The binder covered a face of the Schistosoma LRRcap domain-containing protein built from side-by-side strands and their adjoining loops. This surface was largely polar, rich in asparagine, serine and acidic side chains, with a few hydrophobic residues among them and more in and around a nearby helix.

The target sequence, possibly one domain of the protein, was: MTYMTLLQRIELERGKREPGEITELNLDNSKSVDIEGLTDEYSSLEVLSMMNVGLQSLAGLPCLASLKNLELSNNLISGGLDALLKCPNIEQLNLSSNKIESMDVLIPLAKLSELKSLDLGNCPVTATENYRKKAFAMIPSLKYLDGLDENNEEEVFGNDFLNGGLDEEADGVDEADEEDDEGSDEEDECDDEIGIEALQQSGELEDDEDDYAPGKYCS

The starting design, a helical minibinder of 68 residues, was: SSLLAEIKREYPDPVEFLQYMLERIKIKVVERGVPPGERMLMAFQLFGYVQRKYNRGELTDEIVRLFQ

In silico complex, binder last:
């Protein structure tokens, strides 16, 4: 079975909707060397993901006036980032696992005045001497690089999601459920944190994943 | 055996592993009651966190369990 082209995937994800109605598009795992099939008509698009598409170029990226989050990880992009200036309101840009080798490639990002978070992990450019210092100096709007701010502190996002379940219940017993009985330390806090409880109330739709898992389809 | 090791055995290709984790994250975001208009953004932010930990060799069973 062959992979769907980027153009075919856009048509599938859009369906019968008008481009201007669409706020989010997931085009991951389609196939193209450049961007085809997006137009300025996607005026409400805020989140666009094109992970693992084989992109070598951002040629064809239209003006996406509402775009704030752009996920381009695991592609073959090595330059041409001036194309992103057509999307001036980008706040978060993930370019991890691409082929960016030089700080000079990043120069256009200095003009993205709303850019707060940039991920270049697993790109050759991260081996540059003083990489972090140079990147923050080059991109005045930037607050987080590769998940960390200038003080090497992690970006706070979904904190109520993560604090209640990460590391802190490391033991508690797993099961600690409850595990106050055993390691109780953090769960007094985790359990009390209202945000964590709210996160657990969704109880729908999780069945979707077993049918959708593309990577698992072939098994 | 560890949960992470079991999942890596089923999805030994890093791209497939990370796509599996993204799907689990999307499901968990819904289960935890994130408002519909914020779900995809939250999912990709959490995915970025998982991806960074994975790429650095810092992904742990505790993190993976949050999304099971």
């Amino acid at each position: 079975m062959t992979y769907m082209t980027l153009l075919q995937r856009i048509e599938l994800e859009r369906g019968k909707r008008e481009p201007g109605e669409i706020t989010e598009l997931n085009l991951d795992n389609s196939k193209s060397v450049d961007i085809e099939g997006l137009t300025d008509e996607y005026s409400s698009l805020e989140v666009l993901s094109m992970m693992n598409v084989g992109l070598q170029s951002l040629a064809g990226l239209p003006c996406l006036a509402s775009l704030k989050n752009l996920e381009l990880s695991n592609n073959l992009i090595s330059g041409g980032l001036d194309a992103l200036l057509k999307c001036p309101n980008i706040e978060q840009l993930n370019l991890s696992s691409n082929k960016i080798e030089s700080m000079d490639v990043l120069i256009p990002l200095a003009k993205l005045s709303e850019l707060k978070s940039l991920d270049l992990g697993n790109c050759p450019v991260t081996a540059t001497e003083n990489y972090r210092k140079k990147a923050f100096a080059m991109i005045p709007s930037l607050k987080y690089l590769d998940g960390l701010d200038e003080n090497n502190e992690e970006e706070v996002f979904g904190n109520d999601f993560l604090n209640g379940g990460l590391d802190e219940e490391a033991d508690g017993v797993d099961e600690a459920d409850e595990e106050d009985d055993e390691g109780s330390d953090e769960e007094d806090e985790c359990d009390d944190e209202i945000g964590i409880e709210a996160l657990q109330q969704s109880g729908e739709l999780e069945d979707d994943e077993d049918d959708y898992a593309p990577g698992k389809y072939c098994s | 055996s560890s949960l992470l090791a079991e999942i890596k055995r089923e999805y030994p290709d890093p791209v497939e592993f990370l796509q599996y984790m993204l799907e689990r994250i999307k499901i968990k975001v819904v289960e935890r009651g994130v408002p519909p208009g914020e779900r995809m953004l939250m999912a990709f932010q959490l995915f970025g966190y998982v991806q960074r930990k994975y790429n650095r060799g810092e992904l742990t069973d505790e993190i993976v369990r949050l999304f099971q």

Nothing was measured in a laboratory: all structures and outcomes were computed. Each step mutated the current lead, the best design up to that point. Mutated residues always belong to the binder, and the partners they contact belong to the target.

The first step was R52K, in helix 3, where the arginine formed a salt bridge with target D119 and lay against D146 and G147. The variant scored below the start and was dropped. Lysine kept those contacts, but the pose shifted, and binder R32 and Q51 lost hydrogen bonds to the F161 backbone and S73, respectively. Arginine's reach and shape may therefore have mattered as well as its charge.

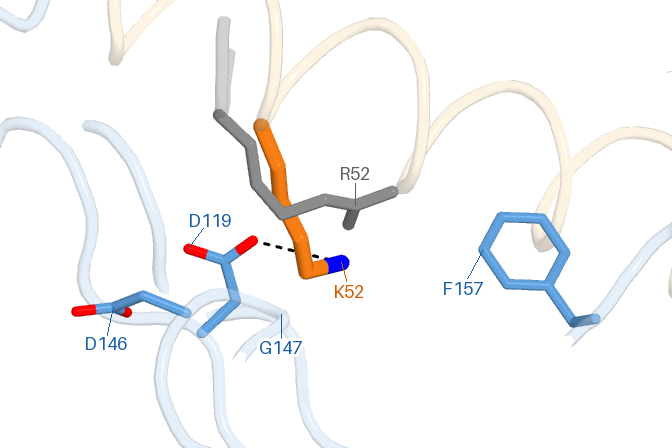
R52K beside target D119, D146 and G147, with the old side chain gray, the new one orange and target residues blue. The close-ups each come from a single predicted structure, whose polar contacts are dashed; the text counts only contacts that most of the models share.

Next came V15N/V34Y/F44Y. Binder V15 had grazed target N52 and N74, V34 had grazed F161, and F44 had rested on V47, S49, M51 and E71. Together the mutations were predicted to stabilize the complex greatly, and the variant became the current lead. N15 hydrogen-bonded to N74, while Y34 bonded to D160 and packed against it and F161. Y44 stayed on S49 and E71 and added hydrogen bonds to N26 and D28. Polar groups plausibly suited this polar face, though the step could not apportion the credit.

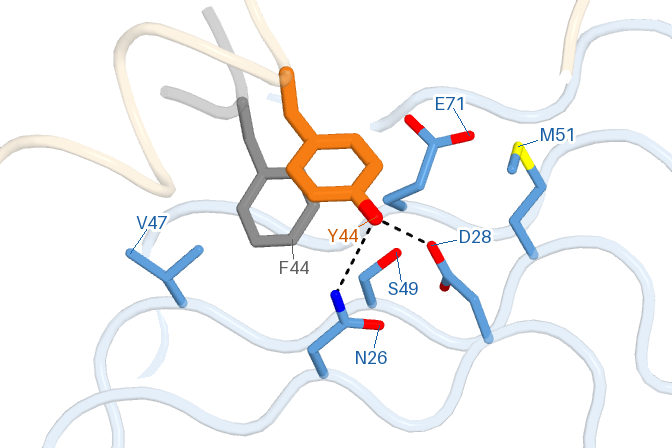
F44Y among target N26, D28, S49 and E71.

In K28N/Q51R/F67L, the original K28 and F67 both touched target F161, and Q51 hydrogen-bonded to S73, N94 and S96. The combination underperformed in silico. N28 and L67 still reached F161, and R51 gained a salt bridge to E71 but lacked the N94 bond. Binder N15 also lost its bond to N74, suggesting that the new charge pair did not repay a disturbed polar network.

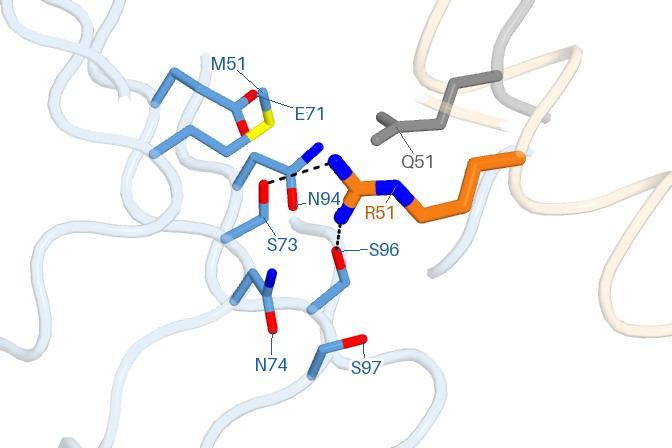
Q51R with target E71, S73, N94 and S96.

Y34V reverted the loop tyrosine that bonded to target D160 and lay on F161. The variant scored level with the current lead, which was retained. Valine kept only the F161 contact, so the D160 bond appeared dispensable, and the earlier gain probably came from N15, Y44 or both.

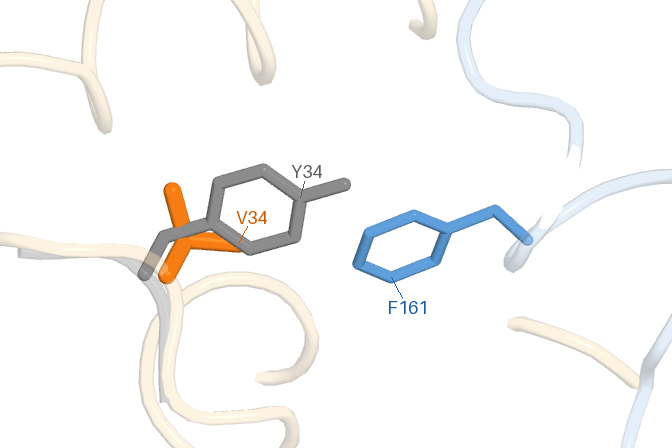
Y34V near target F161, with the old binder laid onto the new pose.

G33N altered the neighboring loop glycine, which had no lasting contact with the target. Predicted stability was essentially unchanged. Asparagine found no regular partner either, and the loop seemed simply to tolerate it. It was not kept.

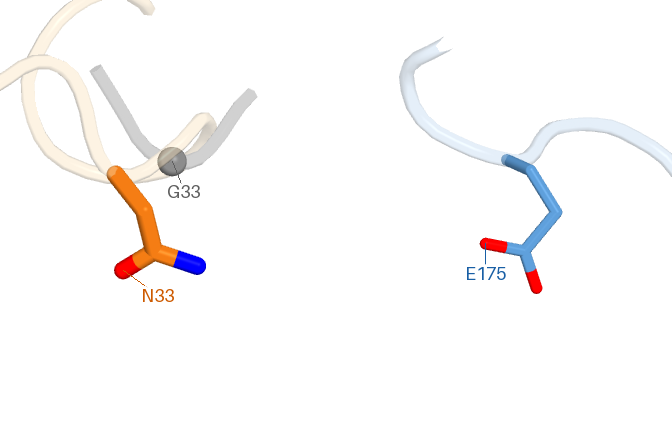
G33N shown with target E175.

Y34F/R52Q/E62V changed the tyrosine on target D160 and F161, the arginine paired with D119, and a helix 4 glutamate lying on L166. The result was expected to be a weaker binder. F34 retained only F161, V62 made no steady contact, and Q52 replaced the salt bridge with a hydrogen bond. Since position 34 had tolerated valine, losing a positive charge beside target D119 and D146 was a plausible cause, though not an isolated one.

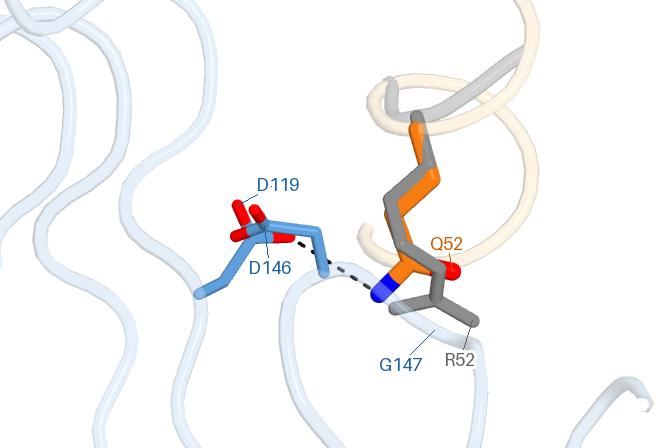
R52Q at target D119, D146 and G147, with the old binder laid onto the new pose.

Before Q19N/Q51E/N55L, binder Q19 bonded to target N29, Q51 bonded to S73, N94 and S96, and N55 only brushed S97 and N122. This variant scored about the same as the current lead and did not replace it. N19 and E51 preserved their hydrogen bonds, while L55 settled against G121 and N122. Opposing effects may have cancelled, with new packing offset by, for example, an added negative charge on an acidic face.

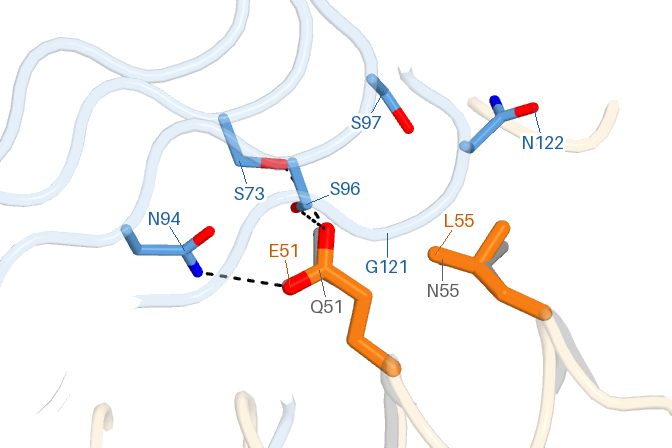
Q51E and N55L near target S73, N94, S96, G121 and N122, with the old binder laid onto the new pose.

Y34F/L41S/E58Q involved the tyrosine on target D160 and F161, a helix 3 leucine resting on N69, and a loop glutamate with no regular partner. It was predicted to destabilize the complex severely. F34 kept F161 and Q58 stayed free, but S41 scarcely reached V47 and N69, and binder M40 lost its contact with S49. Serine was probably too small and polar to cover the strands as leucine had.

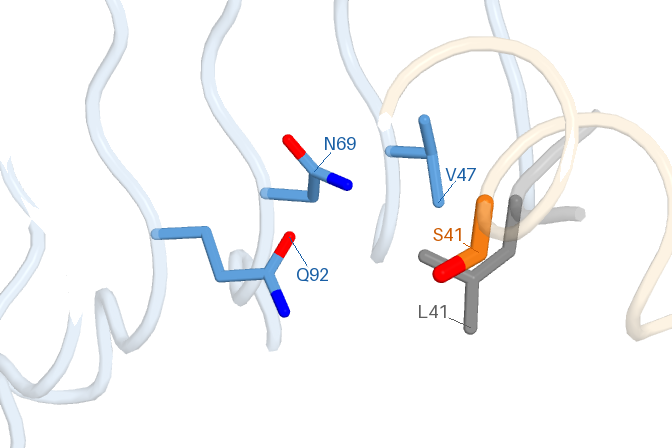
L41S facing target V47, N69 and Q92.

N55L was then made alone, replacing the asparagine that skimmed target S97 and N122. It outperformed the current lead in silico and was carried forward. Leucine again packed against G121 and N122, although binder Q51 lost its S96 bond and some packing elsewhere lapsed. Glycine leaves the backbone accessible, and a nonpolar side chain may have covered that patch well. The result also implied that Q19N, Q51E or both had masked this benefit earlier.

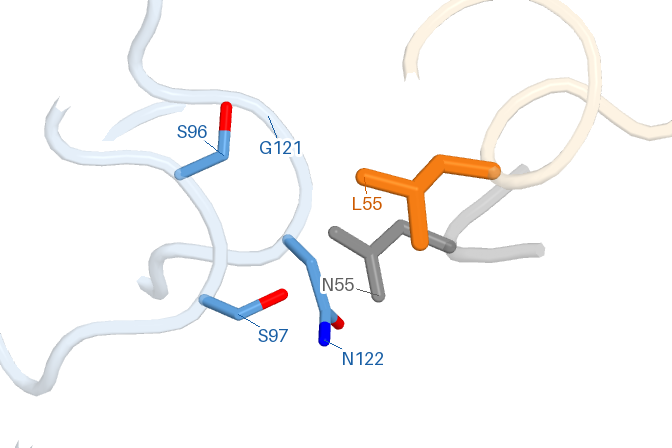
N55L beside target S97, G121 and N122.

With N15T/Q45Y/E62S, the residues replaced were an asparagine bonded to target N74, a glutamine lightly touching N69, Q92 and F157, and a glutamate now without a steady partner. The variant scored far below the current lead. Y45 packed against F157 and S62 bonded to D177, but T15 hardly reached N74, and binder L41 came off N69. Either the missing N74 bond or crowding by the tyrosine could have been responsible.

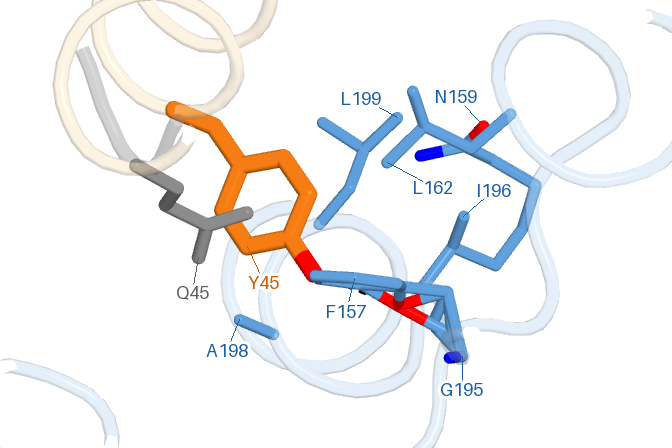
Q45Y with target F157, N159 and L162.

F47S exchanged a helix 3 phenylalanine that lay on target M51. The mutant was expected to bind more weakly. Serine made no lasting contact, and although binder Y44 now touched M51 and D28, binder Q51 traded its S73 and N94 bonds for S96. The ring had probably both covered the methionine and steadied the helix.

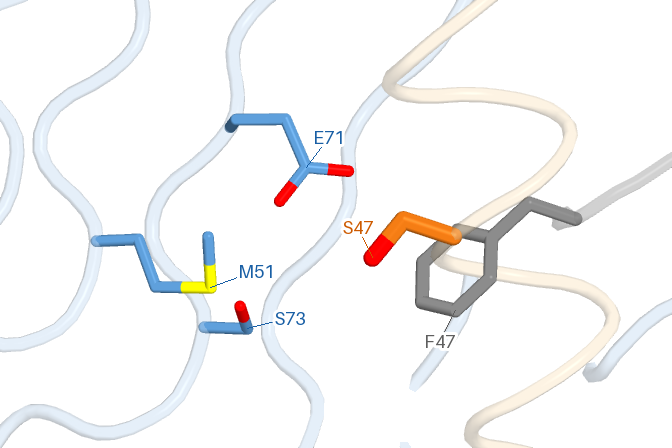
F47S near target M51, E71 and S73.

R24T/Q51I/R52N replaced an arginine without a target partner, the glutamine bonded to target S73 and N94, and the arginine bridging to D119. It underperformed badly in silico. The binder could not be placed reliably, so no new contacts could be assigned. Isoleucine's side chain cannot hydrogen-bond and asparagine carries no charge, so adjacent polar anchors may have been lost together.

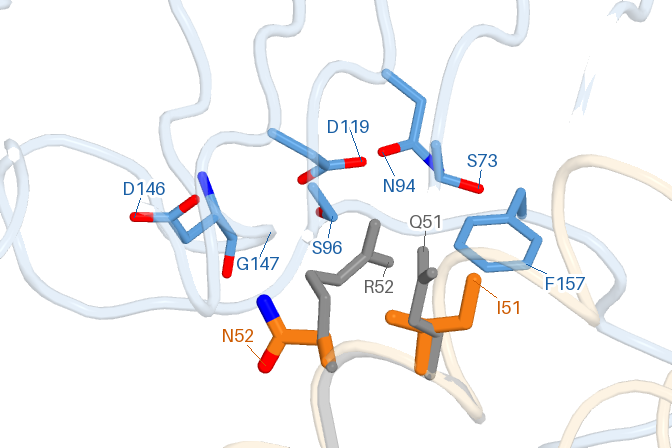
R52N and Q51I near target S73, N94, D119 and D146, with the variant laid onto the earlier design's pose.

In Q19M/E23Y/L41F, the glutamine had bonded to target N29, the glutamate had no regular contact, and the leucine had covered V47 and N69. These mutations were predicted to destabilize the complex. M19 moved onto M51, Y23 met E206, and F41 held N69 alone, while binder Y44 lost its bond to N26. The added packing apparently did not compensate for the lost hydrogen bonds.

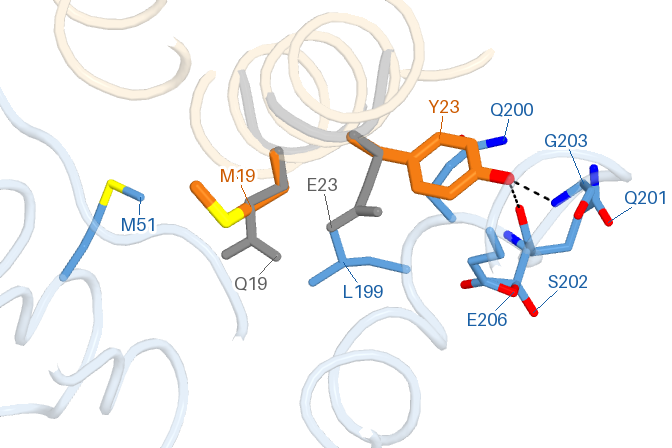
E23Y and Q19M with target M51 and E206, with the old binder laid onto the new pose.

K28Q/Y44M/R56L altered the lysine on target F161, the tyrosine bonded to N26 and D28, and an arginine bonded to the D146 backbone. A much weaker binder was expected from the calculation. Q28 kept F161, M44 lay on V47, N69 and E71 without the tyrosine's hydrogen bonds, and L56 had no steady partner. Binder L55 also left G121. The loss of polar attachments at separate points along helix 3 was the likely cause.

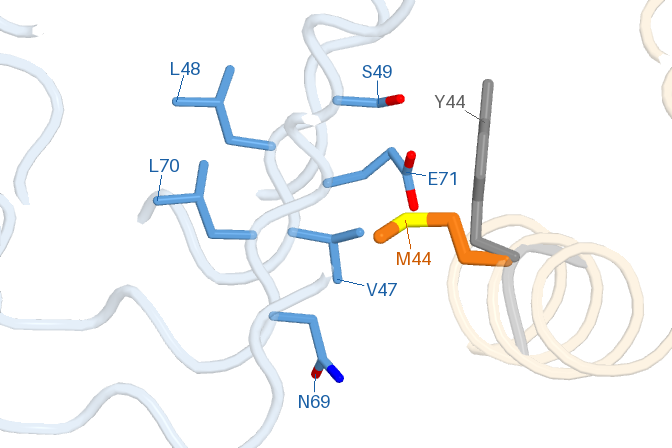
Y44M among target V47, S49, N69 and E71, with the old binder laid onto the new pose.

Y34V was tried again, now in a lead whose tyrosine only rested on target F161. Predicted stability hardly moved, and the lead stood. Valine held F161 while binder F67 slipped off it, suggesting that a smaller hydrophobic residue sufficed in this loop.

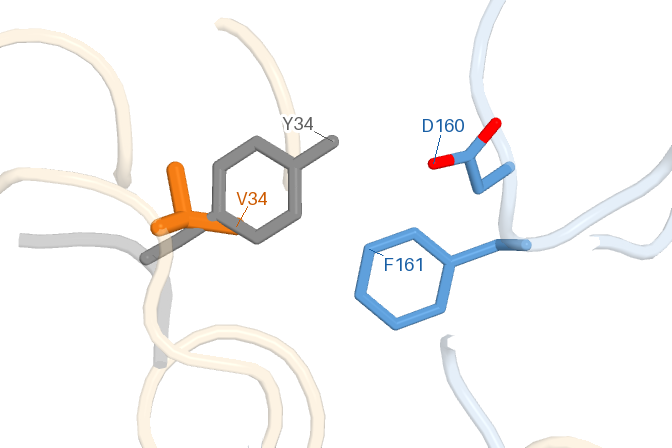
Y34V beside target D160 and F161.

R24K/I27V/E62D made conservative swaps at positions lacking steady target contacts. The variant performed on a par with the current lead in silico and was not adopted. K24 and V27 remained unengaged and D62 merely grazed D167, consistent with peripheral roles.

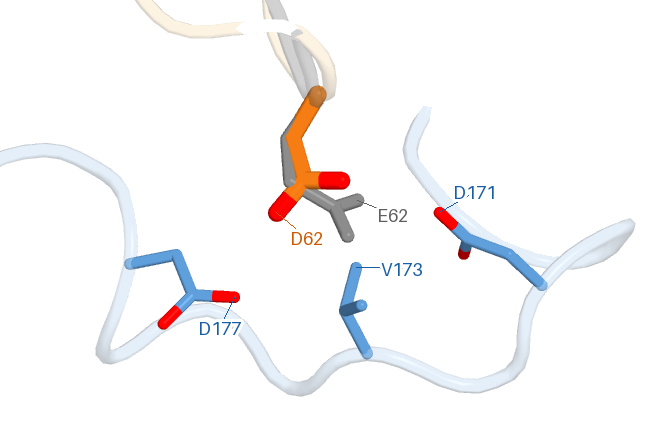
E62D with target D171, V173 and D177, with the old binder laid onto the new pose.

In R24S/M42Q/E62T, only the methionine had touched the target, lightly, at F161. The score was much the same, and the lead was unchanged. S24 stayed free, Q42 brushed N159, T62 brushed L166, and binder L66 gained packing on L166. These marginal contacts seemed to count for little.

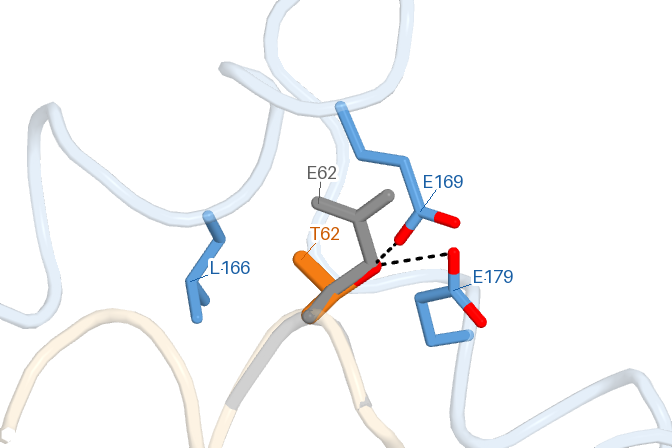
E62T near target L166, E169 and E179, with the old binder laid onto the new pose.

L22H replaced a helix 2 leucine in glancing contact with target D28 and M51. It scored below the current lead. Histidine packed against M51, so the contacts did not explain the decline.

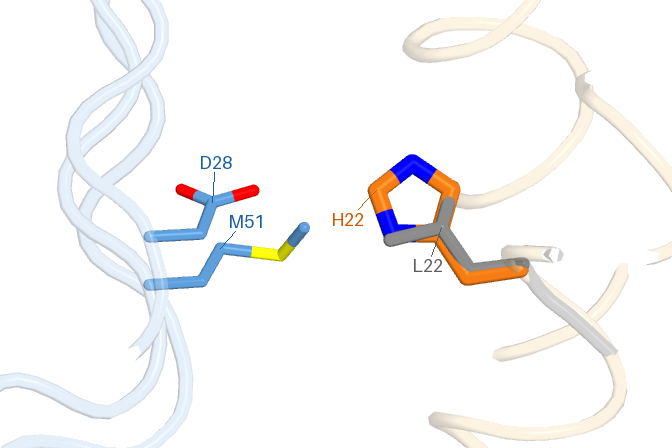
L22H at target D28 and M51, with the old binder laid onto the new pose.

The best design overall carried V15N/V34Y/F44Y/N55L. It scored far above the start, and its interface was predicted with confidence.

Its sequence was: SSLLAEIKREYPDPNEFLQYMLERIKIKVVERGYPPGERMLMAYQLFGYVQRKYLRGELTDEIVRLFQ

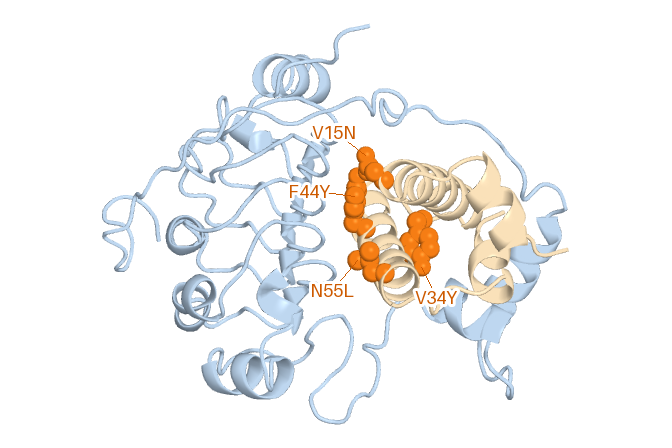
The whole final complex, with the target pale blue, the binder pale orange and side chains differing from the start as orange spheres.

The predictions favored a binder whose helix 3 matched the target's polar groups while covering the patches between them. On the polar side, that meant tyrosine at 44 for target N26 and D28, glutamine at 51 for S73 and N94, and arginines at 52 and 56 for D119 and the D146 backbone. Helix 2 contributed amides at 15 and 19 for N74 and N29. For packing, the favored residues were leucine at 41 over target V47 and N69, phenylalanine at 47 on M51, and leucine at 55 against G121 and N122. Of these preferences, only those at 47, 52 and 55 rested on single mutations. Binder M40 on the strands, K53 paired with E154, and L46 and Y49 on F157 and L162 also lined the modelled interface but were never varied.

Binder positions 24, 27, 33, 34, 42 and 62 each tolerated some change. The predictions disfavored serine in place of the hydrophobic side chain at 47 and probably 41, histidine at 22, and even lysine for R52. They also went against variants that gave up the hydrogen bonds at 15, 19 or 44 in exchange for other contacts.